# Fitting a helical minibinder to RsfS

The target, ribosomal silencing factor RsfS, poses a problem of mixed chemistry. At this site, aromatic and aliphatic side chains from a sheet and neighbouring helices lie among largely acidic loops. A binder has to cover the oily surface while accommodating the charges around it.

Target sequence: MAAFDESIQMARTAALAADEMKGEDIVAFDVSEPLGLTDIFLIATGSSPRHVLSIAEEVEKQLYLKHGLNPREREGLEEGQWVLLDFGDIVVHIMDQDSRDFYDLERLWKDCPRTDLQLPEHPAEDAEGDGDSESDADEFEDAEGDGADDAEFEDAE

The starting binder has 66 residues and approaches the site with two helices: SIEDAIVDVKDKIAKVQAYIGELERMIKEAEGDGEREGALRADLRVAKRMLRHHRKIKRLLEARAQ

Predicted complex (target, then binder):
Amino acid sequence: MAAFDESIQMARTAALAADEMKGEDIVAFDVSEPLGLTDIFLIATGSSPRHVLSIAEEVEKQLYLKHGLNPREREGLEEGQWVLLDFGDIVVHIMDQDSRDFYDLERLWKDCPRTDLQLPEHPAEDAEGDGDSESDADEFEDAEGDGADDAEFEDAE
Amino acid sequence: SIEDAIVDVKDKIAKVQAYIGELERMIKEAEGDGEREGALRADLRVAKRMLRHHRKIKRLLEARAQ
Repeated sequence: MAAFDESIQMARTAALAADEMKGEDIVAFDVSEPLGLTDIFLIATGSSPRHVLSIAEEVEKQLYLKHGLNPREREGLEEGQWVLLDFGDIVVHIMDQDSRDFYDLERLWKDCPRTDLQLPEHPAEDAEGDGDSESDADEFEDAEGDGADDAEFEDAE
Repeated sequence: SIEDAIVDVKDKIAKVQAYIGELERMIKEAEGDGEREGALRADLRVAKRMLRHHRKIKRLLEARAQ
């Protein structure tokens, strides 16, 4: 009980770090039942190798500062496509979108409870996708699907 | 369930193994295109680490199922 509560606190620290670095699709699963030794699987997405690495660096930093934790294992730092930070009680995956889609690690945990990460909500100015935050590139976005008119910028002198 | 997760991870292992074979073939076909070969070899390293990761998960799941 107490150790599991601490794992949730660690996951919230890691998730907030990823969120502050503009990581996307940050979710966590309680995998303590199927795995036993690891309590929480956390995954986030970065938009580029540099972004993935920046998220991983901030996650590691905040877990050290707030919980005194260093990872037991770091993998994937050379490529920045998939980074694993293994802290024992929690494991953190930071992936680019293509790798996340292809490998689909979270399907393994589809029946596990989600961990409530308590992340702050993101107003429209952050995401541009106000309202529901899913594919708000809906029909009205379709009405202006090319940004060509913006690209001109009136630079025509 | 644990049993469903074991089936899923076995399926993932098979898919990643097939992908690794495809990458190895593509690397051979990339001949002297160093940029393409370099990108393919990066993908291969990631795929091999992912395979090892899935095999570790499979072992942990099988131990819990006993």

All structures and effects described here come from computation, not experiment. Each mutant is made from the best design so far and compared with it.

## K12L and Y19R

On the binder's first helix, Lys12 forms a salt bridge with target Asp104 and a hydrogen bond to the Tyr103 backbone, but lies near the positive Arg107. Tyr19 rests on target Phe102.

The mutant is expected to be a much stronger binder, and both changes are kept. Leu12 packs against target Asp104 and Leu108, Arg19 stays on Phe102, and binder Asp11 gains a salt bridge to Arg107. Replacing charge repulsion with nonpolar packing probably helps, though the two changes cannot be separated.

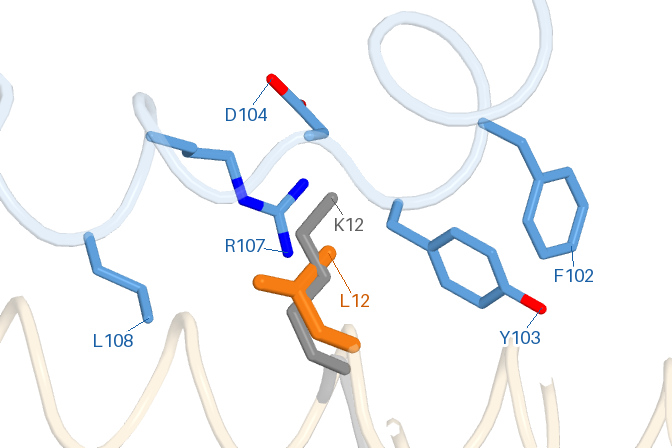
K12L near target Asp104, Arg107 and Leu108, with the old side chain gray, the new one orange and target residues blue. Throughout, dashed lines are the polar contacts of just the one model drawn; some don't hold up in repeat predictions, and the text doesn't count them.

## V46I and R64W

On the second helix, Val46 sits against target Glu79, Gln81 and Trp82, while Arg64 touches Pro34 and hydrogen-bonds to the Glu33 backbone.

The predicted effect is strongly negative. Trp64 spreads over the target loop from Pro34 to Gly36 but loses the hydrogen bond, and Ile46 retains only Gln81. The larger branched side chain may fit poorly beside target Trp82.

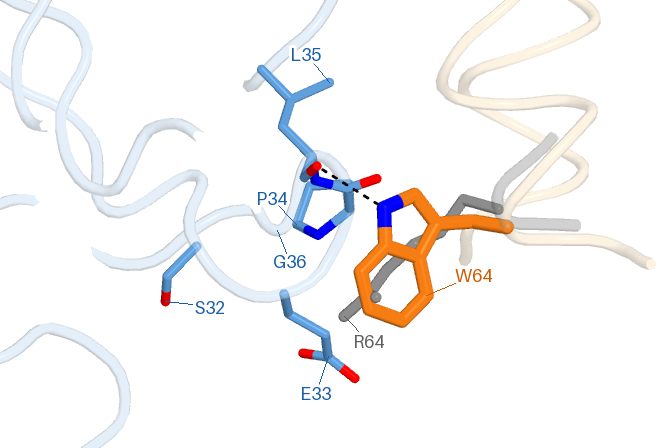
R64W beside target Glu33, Pro34, Leu35 and Gly36.

## E24K and H53Y

Binder Glu24 has no steady target contact, and His53 leans on target Trp82.

The pair is predicted to be tolerated, without gain, and is set aside. Lys24 also lacks a steady partner. Tyr53 reaches target Trp82, Leu84, His93 and Leu105 and hydrogen-bonds to His93, so the contacts promise more than the outcome delivers.

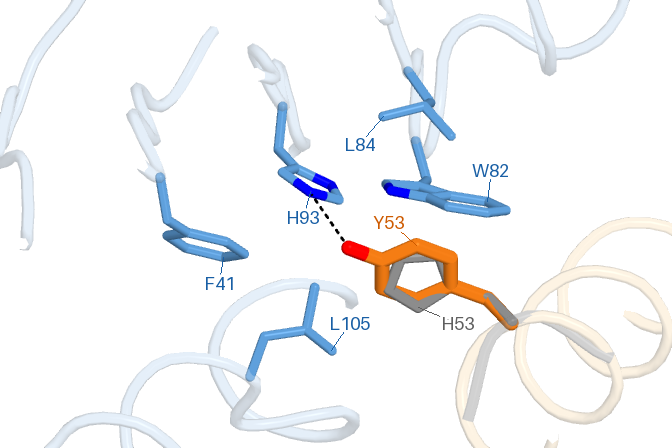
H53Y among target Trp82, Leu84, His93 and Leu105.

## V16T, E24K and H53Y

The same pair now comes with a change at binder Val16, which packs on target Tyr103.

This combination is predicted to be advantageous, and all three changes go forward. Thr16 stays on Tyr103, and Tyr53 makes the same contacts as in the previous mutant. V16T is the only difference between them, so it tips the balance in this background. Threonine's hydroxyl may suit a partly exposed position, but no new hydrogen bond shows this.

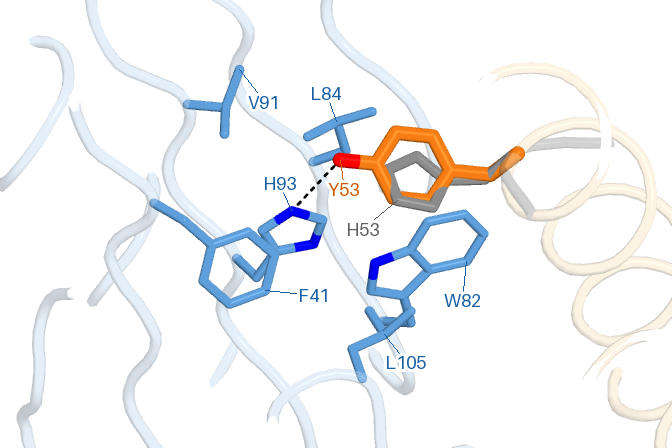
H53Y near target Trp82, Leu84 and His93, with the old binder laid onto the new pose.

## I2F, A18F and A47V

Binder Ile2 rests on target Pro34, Ala18 has no steady contact, and Ala47 grazes target Tyr103.

Together the changes are expected to hurt badly. Phe2 adds target Glu33, while Phe18 and Val47 gain nothing. Binder Val46 loses target Trp82 and Met50 loses Leu105, suggesting that the extra bulk disturbs central packing.

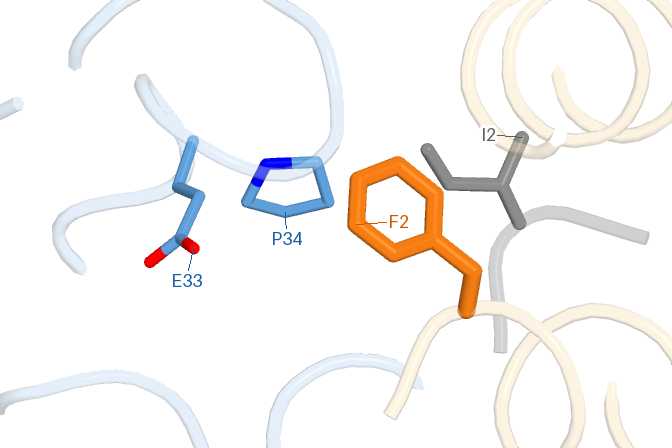
I2F beside target Glu33 and Pro34.

## A18G and V46A

Binder Ala18 lacks a steady partner, whereas Val46 nestles against target Glu79, Gln81 and Trp82.

A much weaker binder is expected. Ala46 only brushes Gln81 and Trp82, probably leaving a gap. Glycine also tends to destabilize helices, so Gly18 could contribute without touching the target.

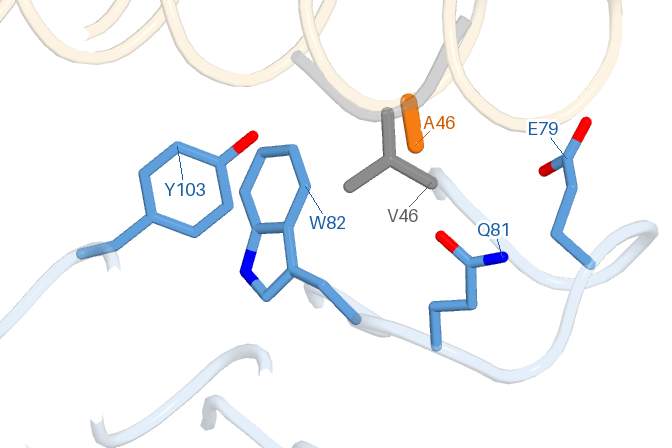
V46A near target Glu79, Gln81 and Trp82.

## R19L, D43S and L61M

Binder Arg19 lies on target Phe102, Asp43 hydrogen-bonds to Gln81, and Leu61 contacts Pro34.

The trio is predicted to be very damaging. Leu19 and Ser43 keep their partners, but Met61 trades Pro34 for target Trp109, and binder Asp8 loses its salt bridge to Arg107. Losing the Pro34 contact is a plausible, unproven cause.

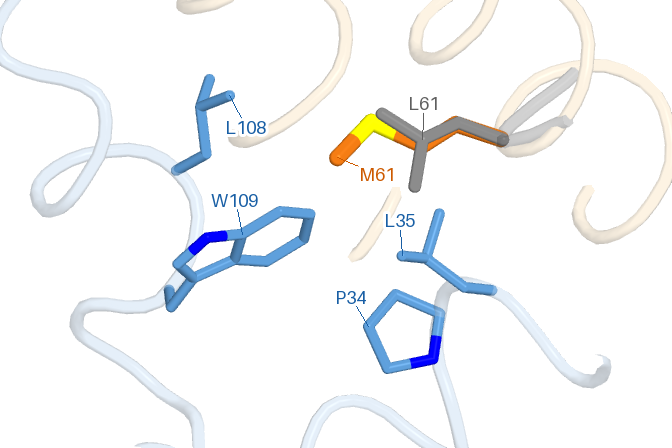
L61M among target Pro34, Leu35 and Trp109.

## M26E and R64Q

Binder Met26 makes no steady contact. Arg64 hydrogen-bonds to the target's Glu33 backbone and rests on Leu35.

The predicted effect is neutral, and neither change is kept. Glu26 finds no partner, while Gln64 packs on target Pro34 and Leu35 without the hydrogen bond, which therefore seems dispensable.

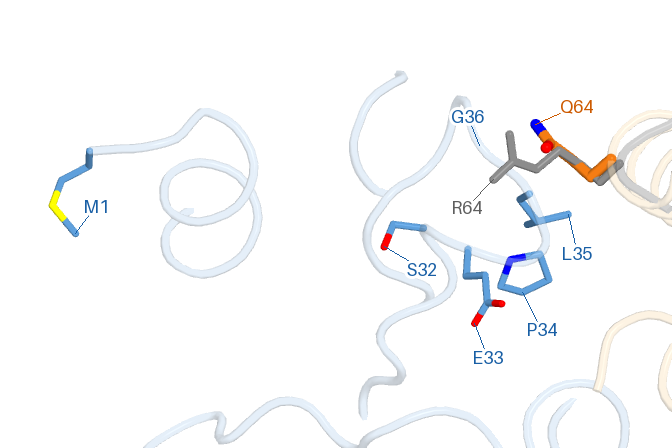
R64Q beside target Glu33, Pro34 and Leu35.

## K15W, E22H and R45Y

Binder Lys15 packs on target Phe102 and hydrogen-bonds to its backbone, Glu22 has no steady contact, and Arg45 pairs with target Glu79.

These changes are expected to hurt considerably. Trp15 preserves the Phe102 interactions, His22 gains none, and Tyr45 scarcely reaches Glu79. Binder Thr16 loses target Tyr103 and Tyr53 loses Leu84, so the new rings may shift how the helices sit.

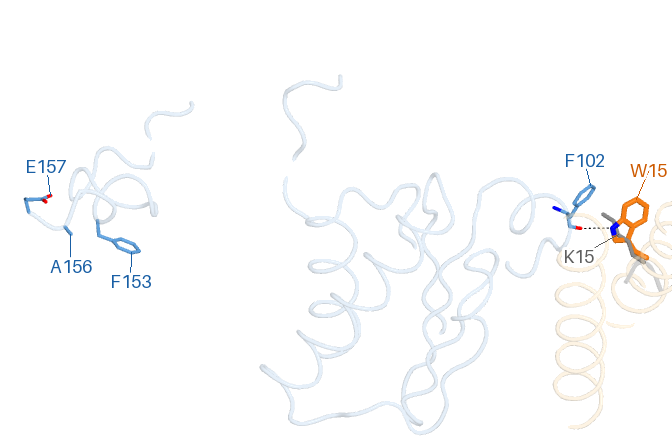
K15W beside target Phe102 and Phe153.

## Y53S and R64W

Binder Tyr53 fills the space among target Trp82, Leu84, His93 and Leu105, and Arg64 contacts the Glu33 backbone and Leu35.

This mutant is expected to be a far weaker binder. Ser53 retains only Trp82 and loses the His93 hydrogen bond, while Trp64 keeps the backbone bond and packs on Glu33 and Pro34. The emptied space is the likely problem, although the earlier Trp64 mutant also fared poorly.

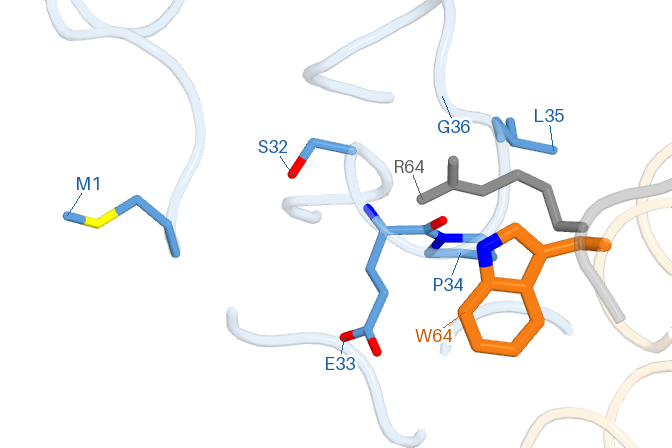
R64W against target Glu33, Pro34 and Leu35.

## A42H and D43Q

Binder Ala42 lightly touches target Glu79 and Gln81, and Asp43 hydrogen-bonds to Gln81.

The changes are expected neither to help nor to hurt, and are dropped. His42 packs on Glu79, while Gln43 gives up the hydrogen bond. Either that bond matters little or the new packing offsets its loss.

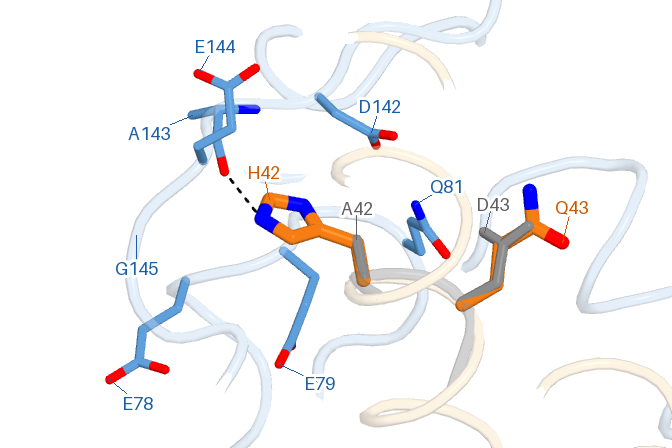
A42H and D43Q near target Glu79 and Gln81, with the old binder laid onto the new pose.

## V9S and R49Q

Binder Val9 packs on target Leu108. Arg49 lies against target Trp82 and forms a salt bridge with Glu79.

Here the predicted effect is large and negative. Ser9 hardly touches Leu108, and Gln49 keeps Trp82 but loses the salt bridge. Both the lost nonpolar cover and the lost charge pairing could be responsible.

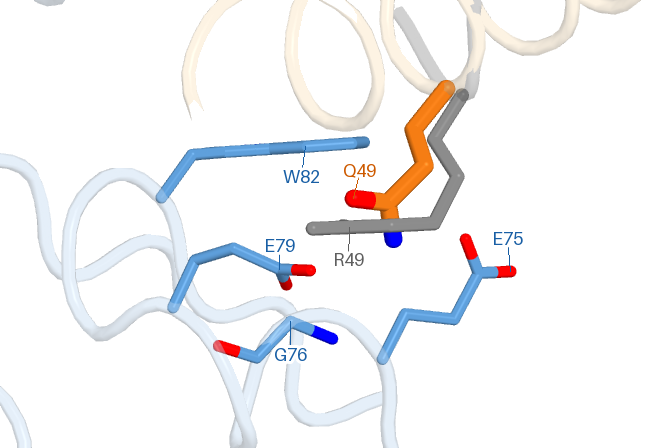
R49Q near target Glu75, Glu79 and Trp82.

## D11E and R19L

Binder Asp11 packs and pairs with target Arg107, and Arg19 rests on Phe102.

Both changes together are predicted to be tolerated, but are not adopted. Glu11 preserves the salt bridge, and Leu19 covers target Phe102 and Tyr103. Position 19 apparently needs no charge, which points to the other changes in the earlier Leu19 mutant.

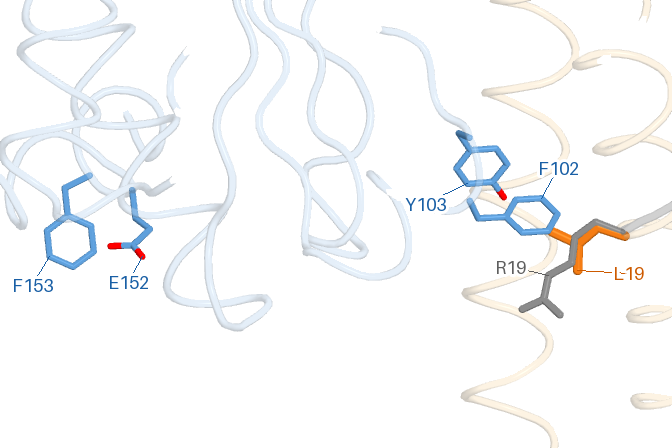
R19L beside target Phe102 and Tyr103.

## R49L and Y53F

Binder Arg49 contacts target Glu79 and Trp82, while Tyr53 packs nearby and hydrogen-bonds to His93.

The pair is predicted to be severely damaging. Leu49 keeps Trp82, and Phe53 holds most of tyrosine's packing, exchanging target Leu84 for Phe41. The salt bridge and the hydrogen bond both vanish, suggesting that nonpolar contact alone is insufficient here.

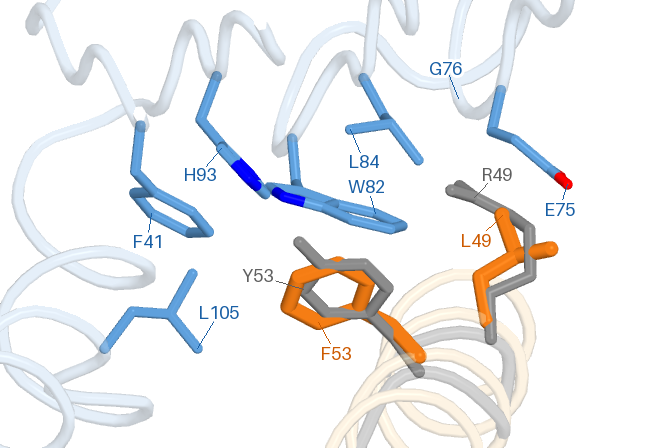
R49L and Y53F near target Phe41, Trp82 and His93.

## L12K and A47L

Binder Leu12, which packs on target Asp104 and Leu108, reverts to lysine. Ala47 just brushes target Tyr103.

The mutant is expected to be a much weaker binder. No reliable pose emerges, so its contacts cannot be read. Lys12 may restore repulsion with target Arg107, and Leu47 may crowd a tight space.

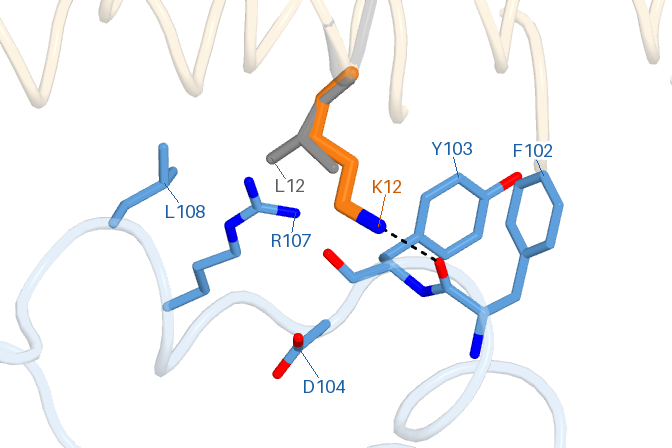
L12K near target Asp104, Arg107 and Leu108.

## V9I and R45L

Binder Val9 touches target Leu108, and Arg45 forms a salt bridge with Glu79.

The predicted effect is negligible, and the best design so far stands. Ile9 stays on Leu108, while Leu45 almost loses touch with Glu79. That salt bridge looks expendable, perhaps because binder Arg49 still pairs with the same glutamate.

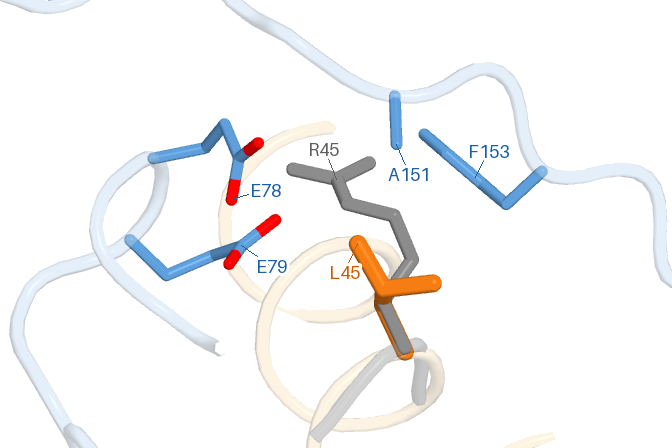
R45L beside target Glu78 and Glu79.

## D43K and H54Q

Binder Asp43 hydrogen-bonds to target Gln81, and His54 skims Tyr103 and Leu105.

The changes are expected to help, and both are kept. Lys43 only grazes Gln81, and Gln54 touches as lightly as histidine did, so direct contacts do not explain the gain. Turning a negative charge positive near the target's acidic Glu78 and Glu79 may contribute, but neither change is tested alone.

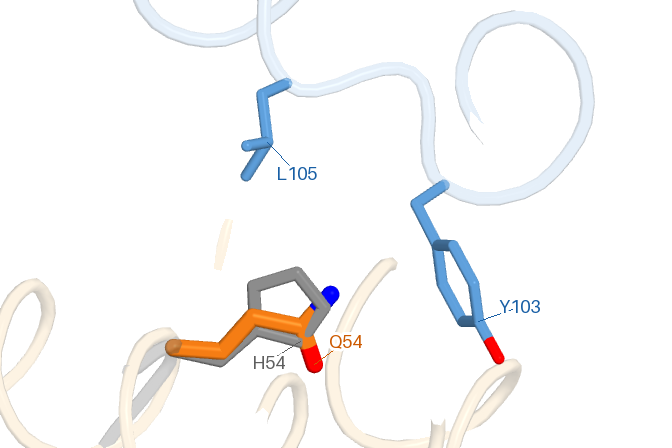
H54Q beside target Tyr103 and Leu105.

## The resulting design

The best design overall carries K12L, V16T, Y19R, E24K, D43K, H53Y and H54Q. Its modelled interface is confident, and it is expected to be a much stronger binder than the starting design.

Final sequence: SIEDAIVDVKDLIAKTQARIGELKRMIKEAEGDGEREGALRAKLRVAKRMLRYQRKIKRLLEARAQ

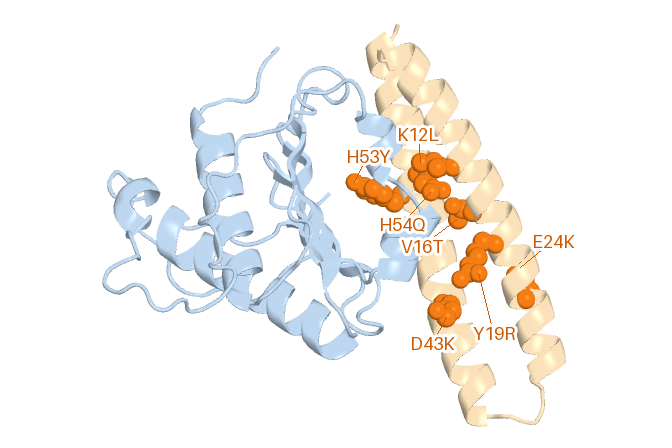
The final complex, with the target pale blue, the binder pale orange and the changed side chains as orange spheres.

## What RsfS wants from a binder

The predictions favor a close-fitting core around target Trp82, built from binder Val46, Met50 and Tyr53, whose hydroxyl reaches His93. Nonpolar side chains at binder positions 9, 12 and 57 cover target Leu108, Thr16 meets Tyr103, and arginine or leucine at 19 covers Phe102. Binder Ile2, Leu60 and Leu61 hold the target's Pro34–Leu35 loop.

Around this core, the predictions favor complementary charge: binder Arg49 against target Glu79, and acids at binder positions 8 and 11 facing target Arg107 and Lys110. Lys43 with Gln54 is also favored, while positions 45 and 64 allow some variation.

The predictions disfavor mutants that resize Val46, enlarge Ala47, shrink Val9, restore Lys12, remove the charge at 49 or the hydroxyl-bearing ring at 53, or put tryptophan at 64. Each of these came with other changes, so they are cautions rather than isolated effects.